# A helical minibinder against an Ilumatobacter anti-sigma factor antagonist

The target was the anti-sigma factor antagonist from Ilumatobacter.

Target sequence: MDHQSDPSVDDLSVEADGNRLLVRGEIDAHTAPRLGQALEAIDGDVVLDLSETDFVDSSGLRVLVQHHQAFAARNSSMVIADPSSPVERVFELSSLDDFFDIRHS

Starting binder sequence: SKKSKSPKELIEALDDLKDKFEKNILKFLDKVDDDDDDDDDDDSADDVDKKVAKKFKKQGKKFIEDFKDGLDELIEKIKKS

All structures described here were computed, and every verdict on binding is a prediction drawn from a modelled interface, not a measurement.

## The edges of helices 2 and 3

In a word, the predicted effect of the first change, K51E, was neutral. Lys51, on the binder's helix 2, had no steady contact with the target, and the glutamate only grazed target Pro86. Reversing the charge probably mattered little because neither side chain had a charged partner across the interface. The starting design remained the running best.

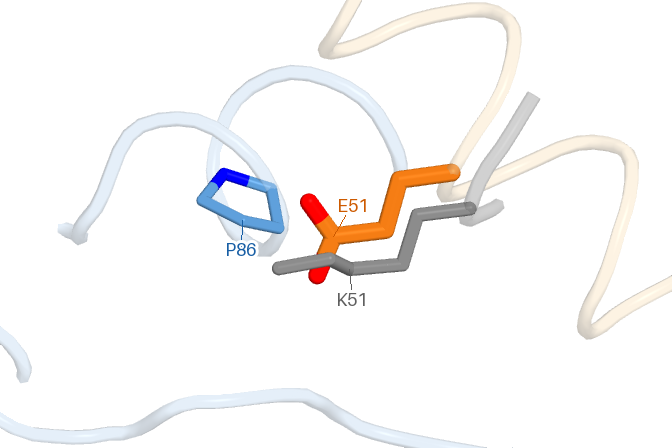
K51E beside target Pro86, with the old side chain in gray, the new one in orange and the target residue in blue. The close-ups each come from a single predicted structure, whose polar contacts are dashed; some don't hold up in repeat predictions, and the text doesn't count them.

With K51H at the same position, binding was expected to be essentially untouched. The histidine did settle against target Pro86, as flat rings often do with proline. That added contact was apparently too peripheral to matter, and Lys51 was kept.

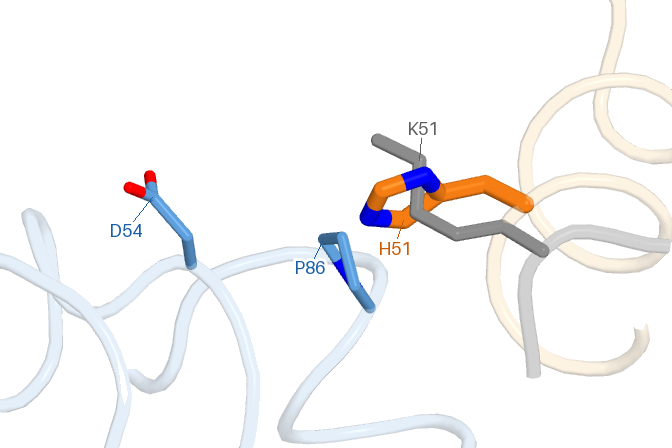
K51H with target Asp54 and Pro86.

On the binder's helix 3, L71Q kept predicted binding steady. Leu71 had rested on target Val65, which the more polar glutamine scarcely reached. Elsewhere, binder Asn24 gained a hydrogen bond to the backbone of target Leu93, while binder Leu14 and Leu17 lost contact with target Gln69 and Val65, respectively. Such gains and losses may have cancelled, and the change was not adopted.

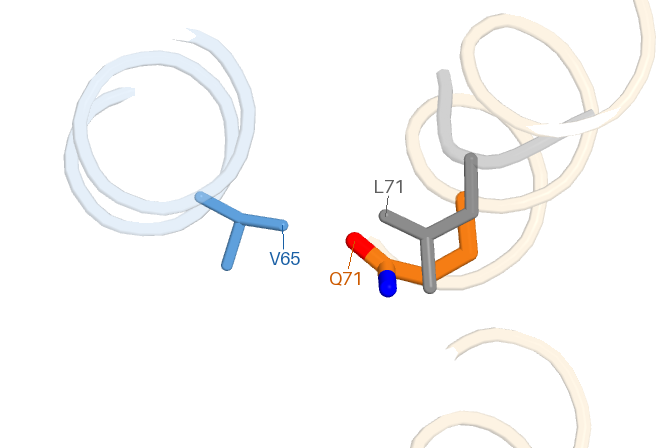
L71Q beside target Val65.

## The N-terminal loop and helix 1

The computed verdict on S4N was neutral. Ser4, in the binder's N-terminal loop, had lain against target Asn75 and formed a hydrogen bond with it, whereas the asparagine found no steady partner. Since the loss carried no evident cost, that bond probably contributed little. The running best retained its serine.

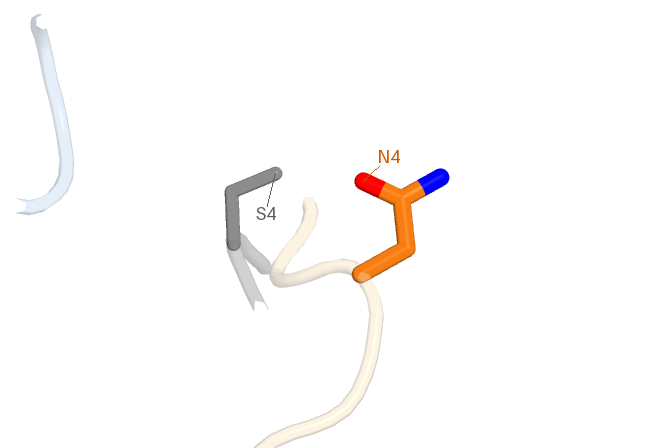
S4N, with the old binder laid onto the new pose and no target residue near enough to be drawn.

With N24F, binding was predicted to be compromised. Asn24, on the binder's helix 1, had formed a hydrogen bond to target Ser95. The phenylalanine side chain could make no such bond and leaned on target Leu93 instead, while binder Phe67 lost contact with target Val65. A small polar residue seemed to suit this spot better than a bulky ring, and the variant was set aside.

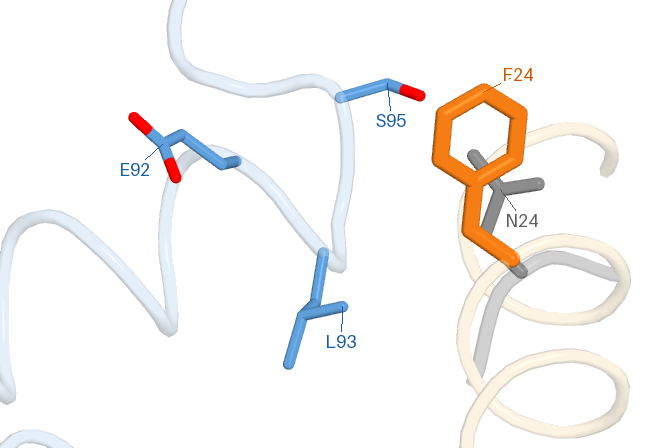
N24F among target Glu92, Leu93 and Ser95.

Back in the binder's loop, S4T held modelled binding level. Threonine, like serine, carries a hydroxyl group, and it preserved the hydrogen bond to target Asn75, though without the accompanying packing. Neither keeping nor losing that bond had made an appreciable difference, and the starting design was still the running best.

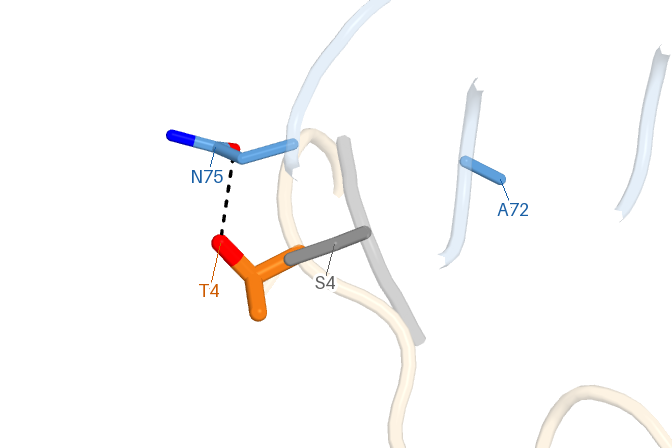
S4T with target Ala72 and Asn75.

## Helix 3 and the loop beside target Asn75

Taken together, K2Y, D66G and L74A were predicted to be better for binding. In the binder's loop, Tyr2 lay against target Asn75, where Lys2 had made no steady contact. On helix 3, Asp66 had only brushed target Arg62, and Gly66 was in similarly faint contact with target Ser58 and Arg62. Leu74 had spanned target Val65, Gln66 and Gln69, while the short Ala74 just reached Gln66.

Binder Phe67 also gained a contact with target Leu96. Smaller side chains may have let helix 3 seat more comfortably, or the tyrosine may have helped, but no change was tested alone. All three were carried forward in the new running best.

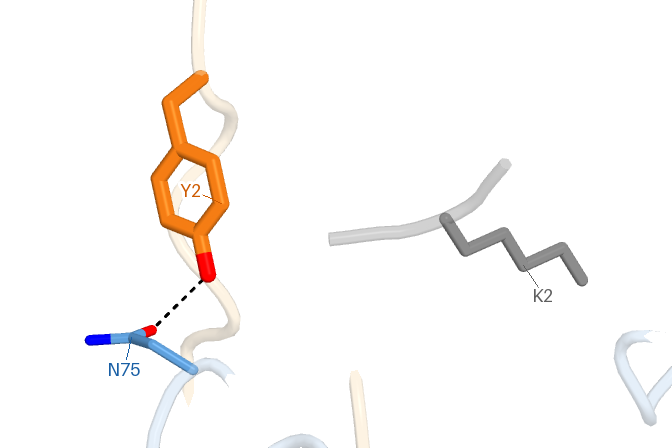
K2Y beside target Asn75, with the old binder laid onto the new pose.

With F67D, binding was expected to be severely compromised. Phe67, on the binder's helix 3, had nestled among target Leu61, Arg62, Val65 and Leu96, whereas the aspartate lay against target Ser58. The pose shifted, and binder Leu14 and Leu17 both came away from target Phe99. A short carboxylate is costly to strip of water and probably could not fill the largely nonpolar site left by the ring. Phe67 was kept.

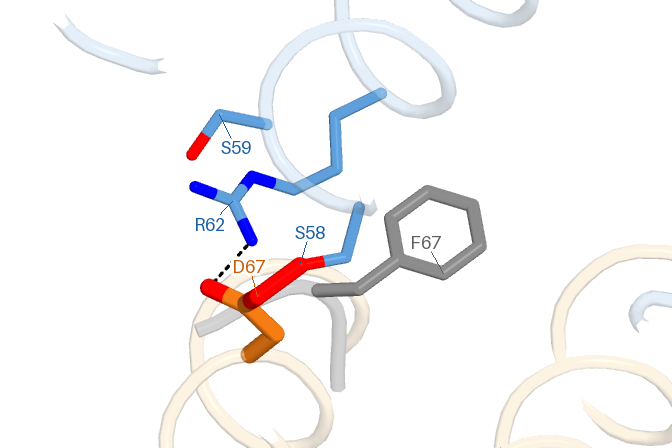
F67D with target Ser58, Ser59 and Arg62.

## Helices 1 and 2 along the target's Ser85 to Ser95 stretch

On the binder's helix 2, F56I raised predicted binding. Phe56 had pressed against target Val90 and Leu93, while the isoleucine only skimmed target Phe55. The gains appeared elsewhere: binder Asn24 formed a hydrogen bond to the backbone of target Leu93, binder Ile25 closed onto that same leucine, and binder Val52 met target Phe55. Removing the ring plausibly gave these residues room to fit, and the variant became the running best.

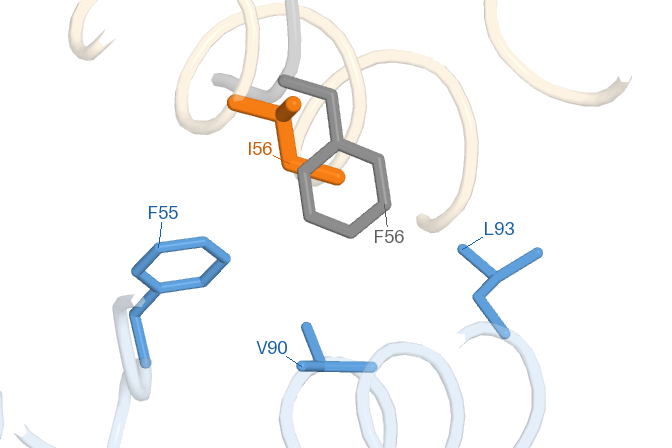
F56I among target Phe55, Val90 and Leu93.

For V48I, the prediction came out neutral. Val48, near the start of the binder's helix 2, had touched target Ser85, and the longer isoleucine reached target Arg89 as well. An extra carbon against these polar residues apparently offered little, so valine stayed.

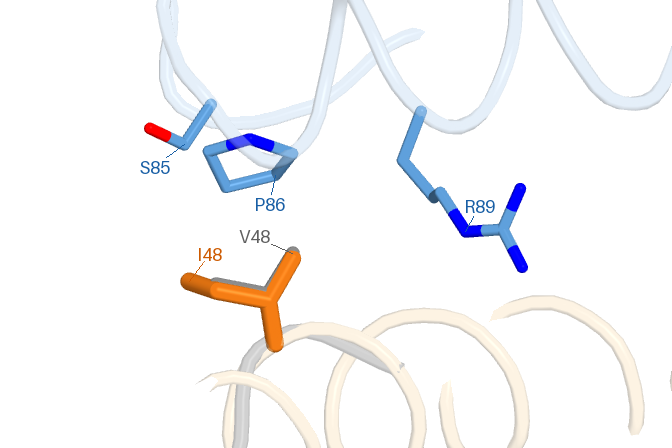
V48I with target Ser85, Pro86 and Arg89.

With K20N on the binder's helix 1, binding was expected to improve. Lys20 had lain along target Ser95, whereas the shorter asparagine had no steady contact. Binder Phe28, Val48 and Phe67 gained contacts with target Arg89, Pro86 and Ser94, respectively, although Phe67 left target Arg62. Hydrogen bonds from binder Asn24 to target Ser95 and from binder Glu73 to target Gln66 were also lost.

The long lysine may have hindered a better fit, but this mixed exchange did not clearly explain the gain. Asn20 was carried forward in the running best.

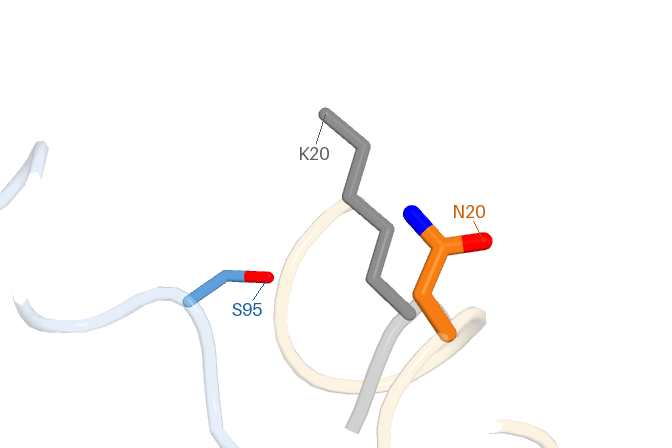
K20N beside target Ser95.

## Around target Phe55 and Asp57

At the end of the binder's helix 2, Q59L left computed binding about where it was. Gln59 had rested against target Asp57 and formed a hydrogen bond to target Ser58. Leucine made only glancing contact with target Phe55 and Asp57, and binder Val52 drew away from that phenylalanine. The hydrogen bond seemed dispensable, perhaps because water could replace it, but the change brought no advantage and was dropped.

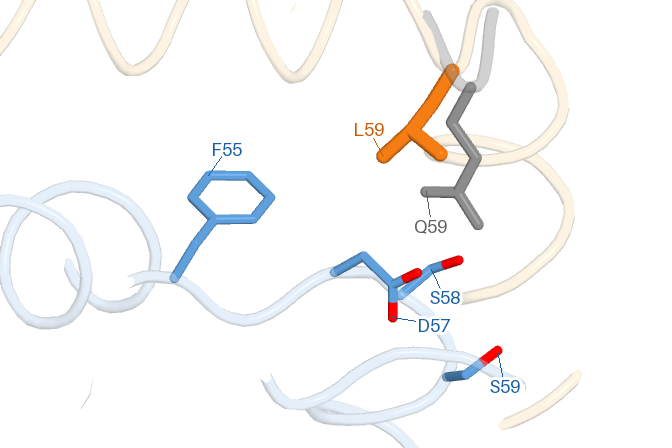
Q59L with target Phe55, Asp57, Ser58 and Ser59.

The combination of L14E, K55I and I78A was, in a word, worse for predicted binding. On the binder's helix 1, Leu14 had lain against target Phe99, while Glu14 had no steady partner. On helix 2, Ile55 preserved the contact with target Phe55 but could not make the salt bridge that Lys55 had formed with target Glu26. On helix 3, Ala78 only brushed target Gln69, as Ile78 had.

The pose shifted, and binder Phe67 lost target Val65. The missing hydrophobic contact and the missing charge pair were both plausible causes, though the variant could not separate them. None of its changes was kept.

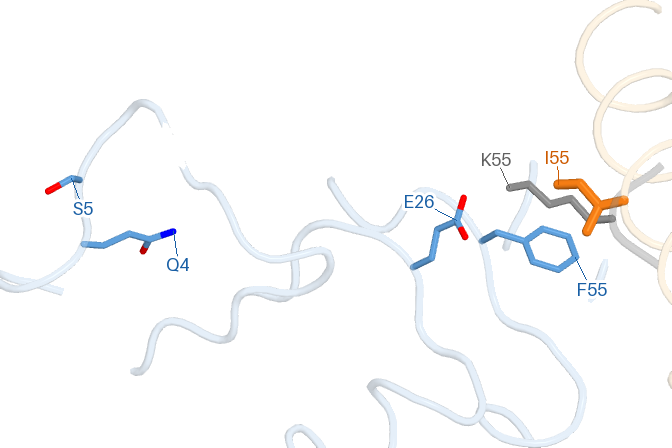
K55I with target Gln4, Ser5, Glu26 and Phe55.

## The rim of the interface and beyond

With D33A, binding was predicted to be unaffected. Neither aspartate nor alanine at this position on the binder's helix 1 made steady contact with the target, so removing the charge presumably altered little at the interface. The running best stood.

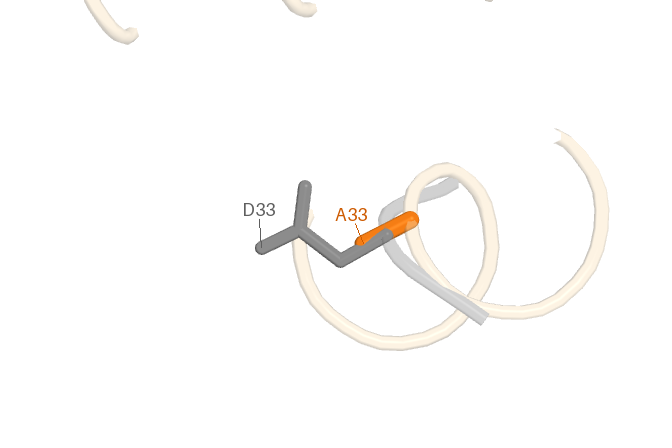
D33A, with no target residue near enough to be drawn.

On the binder's helix 2, V48T kept modelled binding steady. Threonine has nearly the shape of valine, with a hydroxyl in place of a methyl group, and it sat against target Ser85 and Pro86 just as valine had. The site appeared to tolerate some polarity without rewarding it, and Val48 remained.

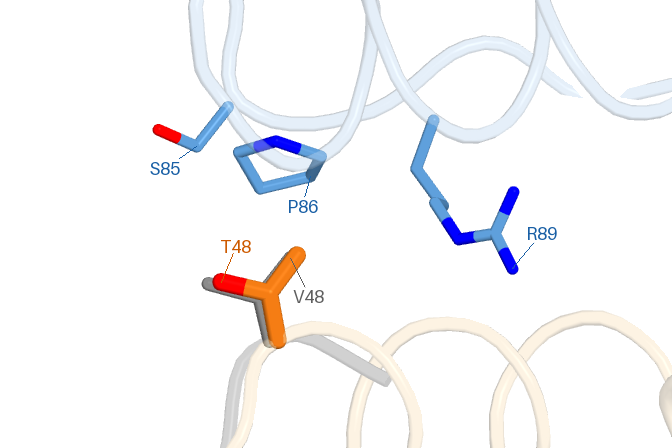
V48T with target Ser85, Pro86 and Arg89.

The predicted effect of G66N was best summed up as neutral. Gly66, on the binder's helix 3, had hardly reached target Ser58 and Arg62. Asparagine lay against both, adding a hydrogen bond to Ser58 and a backbone hydrogen bond with Arg62. Meanwhile, binder Val48 lost target Pro86 and binder Phe67 lost target Ser94. Those losses, or the cost of taking polar groups out of water, may have offset the new bonds. Glycine was retained.

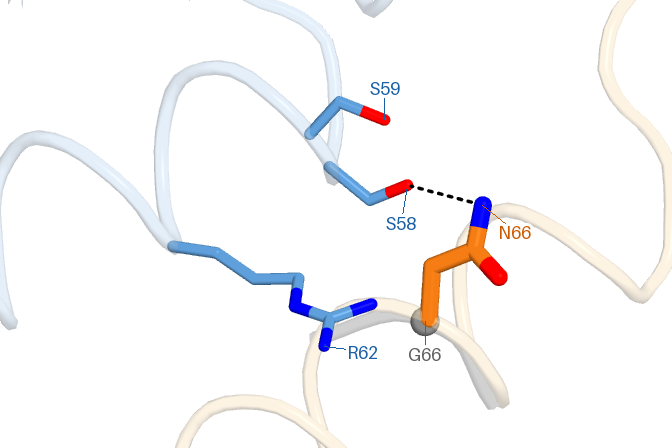
G66N with target Ser58, Ser59 and Arg62.

With V48L, binding was expected to stay much the same. Leucine kept the valine's contacts with target Ser85 and Pro86. Binder Tyr2 gained target Ser77, while binder Phe28, Val52 and Phe67 lost target Arg89, Phe55 and Ser94, respectively. Isoleucine, threonine and leucine had each matched valine, which suggested a permissive position, and the running best was unchanged.

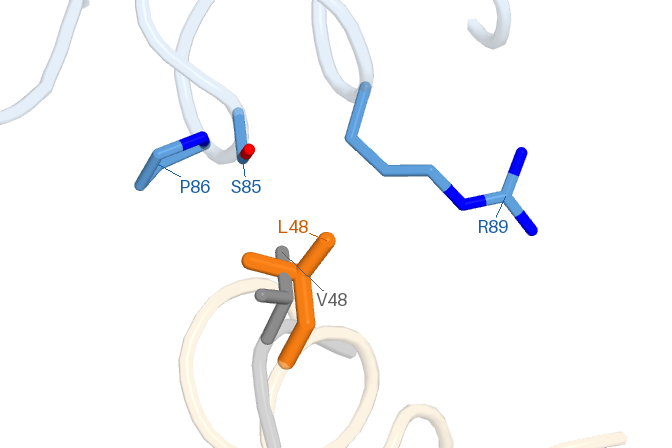
V48L with target Ser85, Pro86 and Arg89.

## Across the three-helix face

Together, F28W, I56L and A74R sharply lowered predicted binding. On the binder's helix 1, Trp28 covered target Arg89 and Leu93 as Phe28 had. On helix 2, Leu56 matched the faint contacts of Ile56 with target Phe55 and Leu93. The clearest difference lay on helix 3, where Ala74 had only grazed target Val65 but Arg74 pressed against both Val65 and Phe99.

Binder Leu14, Val52 and Gln59 lost contact with target Phe99, Phe55 and Asp57, respectively. A long, charged side chain intruding on a nonpolar patch was a plausible cause, although the larger ring at 28 or the altered branching at 56 could have contributed. The variant was discarded.

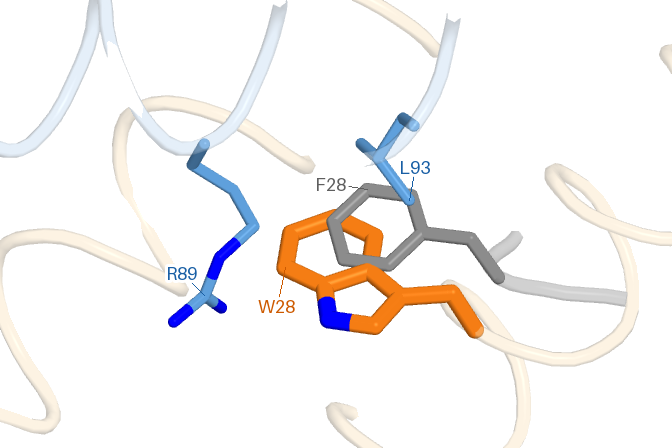
F28W with target Arg89 and Leu93.

For Q59G, the computed verdict was neutral. Glycine gave up both the contact of binder Gln59 with target Asp57 and its hydrogen bond to target Ser58. As with leucine at this position, the result implied that those interactions contributed little overall. Gln59 stayed.

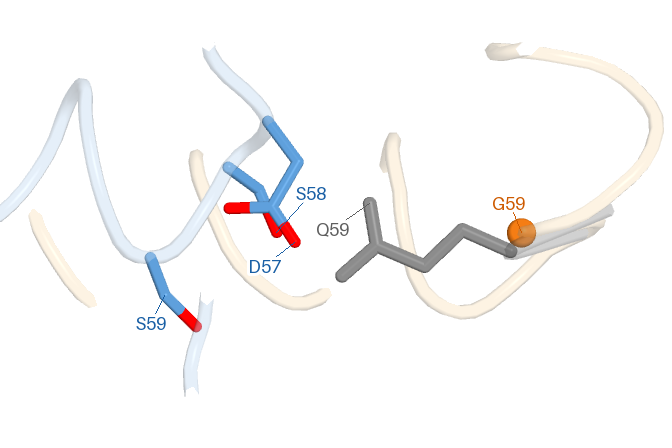
Q59G with target Asp57, Ser58 and Ser59.

## The whole interface

The best design overall carried K2Y, K20N, F56I, D66G and L74A. It was predicted to bind far better than the starting design, and its interface was modelled with confidence.

Final binder sequence: SYKSKSPKELIEALDDLKDNFEKNILKFLDKVDDDDDDDDDDDSADDVDKKVAKKIKKQGKKFIEGFKDGLDEAIEKIKKS

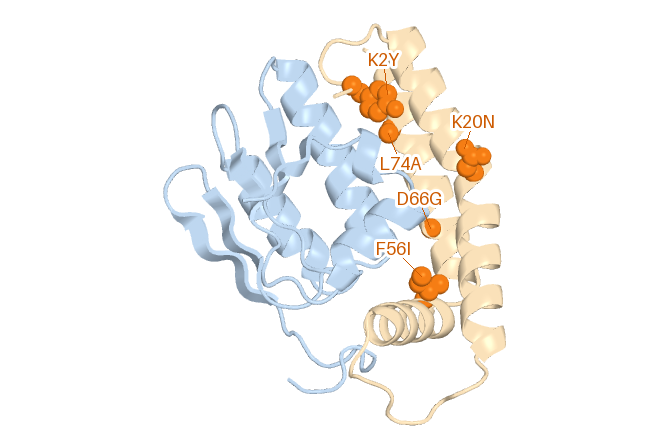
The final complex, with the target in pale blue, the binder in pale orange and the side chains that differ from the start as orange spheres.

The predictions favored a hydrophobic face with a large nonpolar anchor at binder position 67, where phenylalanine lay among target Leu61, Val65, Ser94 and Leu96. On helix 1, binder Leu14 and Leu17 covered target Phe99, and binder Ile25 and Phe28 met target Leu93. Binder Phe21, Val52 and Phe63 extended this face but were never varied.

Among the polar positions, the predictions preferred asparagine to phenylalanine at binder position 24, where it ended up hydrogen-bonded to the backbone of target Leu93. Complementary charges paired binder Asp49, Lys55 and Glu73 with target Arg89, Glu26 and Arg62, respectively, although no variant tested any of these salt bridges alone.

Less bulk was favored at binder positions 20 and 56, where asparagine and isoleucine gave up direct contacts while other residues gained them. A small residue at 74 also appeared suitable, on the evidence of combined changes only. Binder positions 4, 33, 48, 51, 59, 66 and 71 tolerated the single changes tried, and extra contacts there brought no predicted gain. The predictions argued against an acidic residue at 67 and a bulky ring at 24 and, less certainly, against placing charges beside target Phe99 or giving up the lysine opposite target Glu26.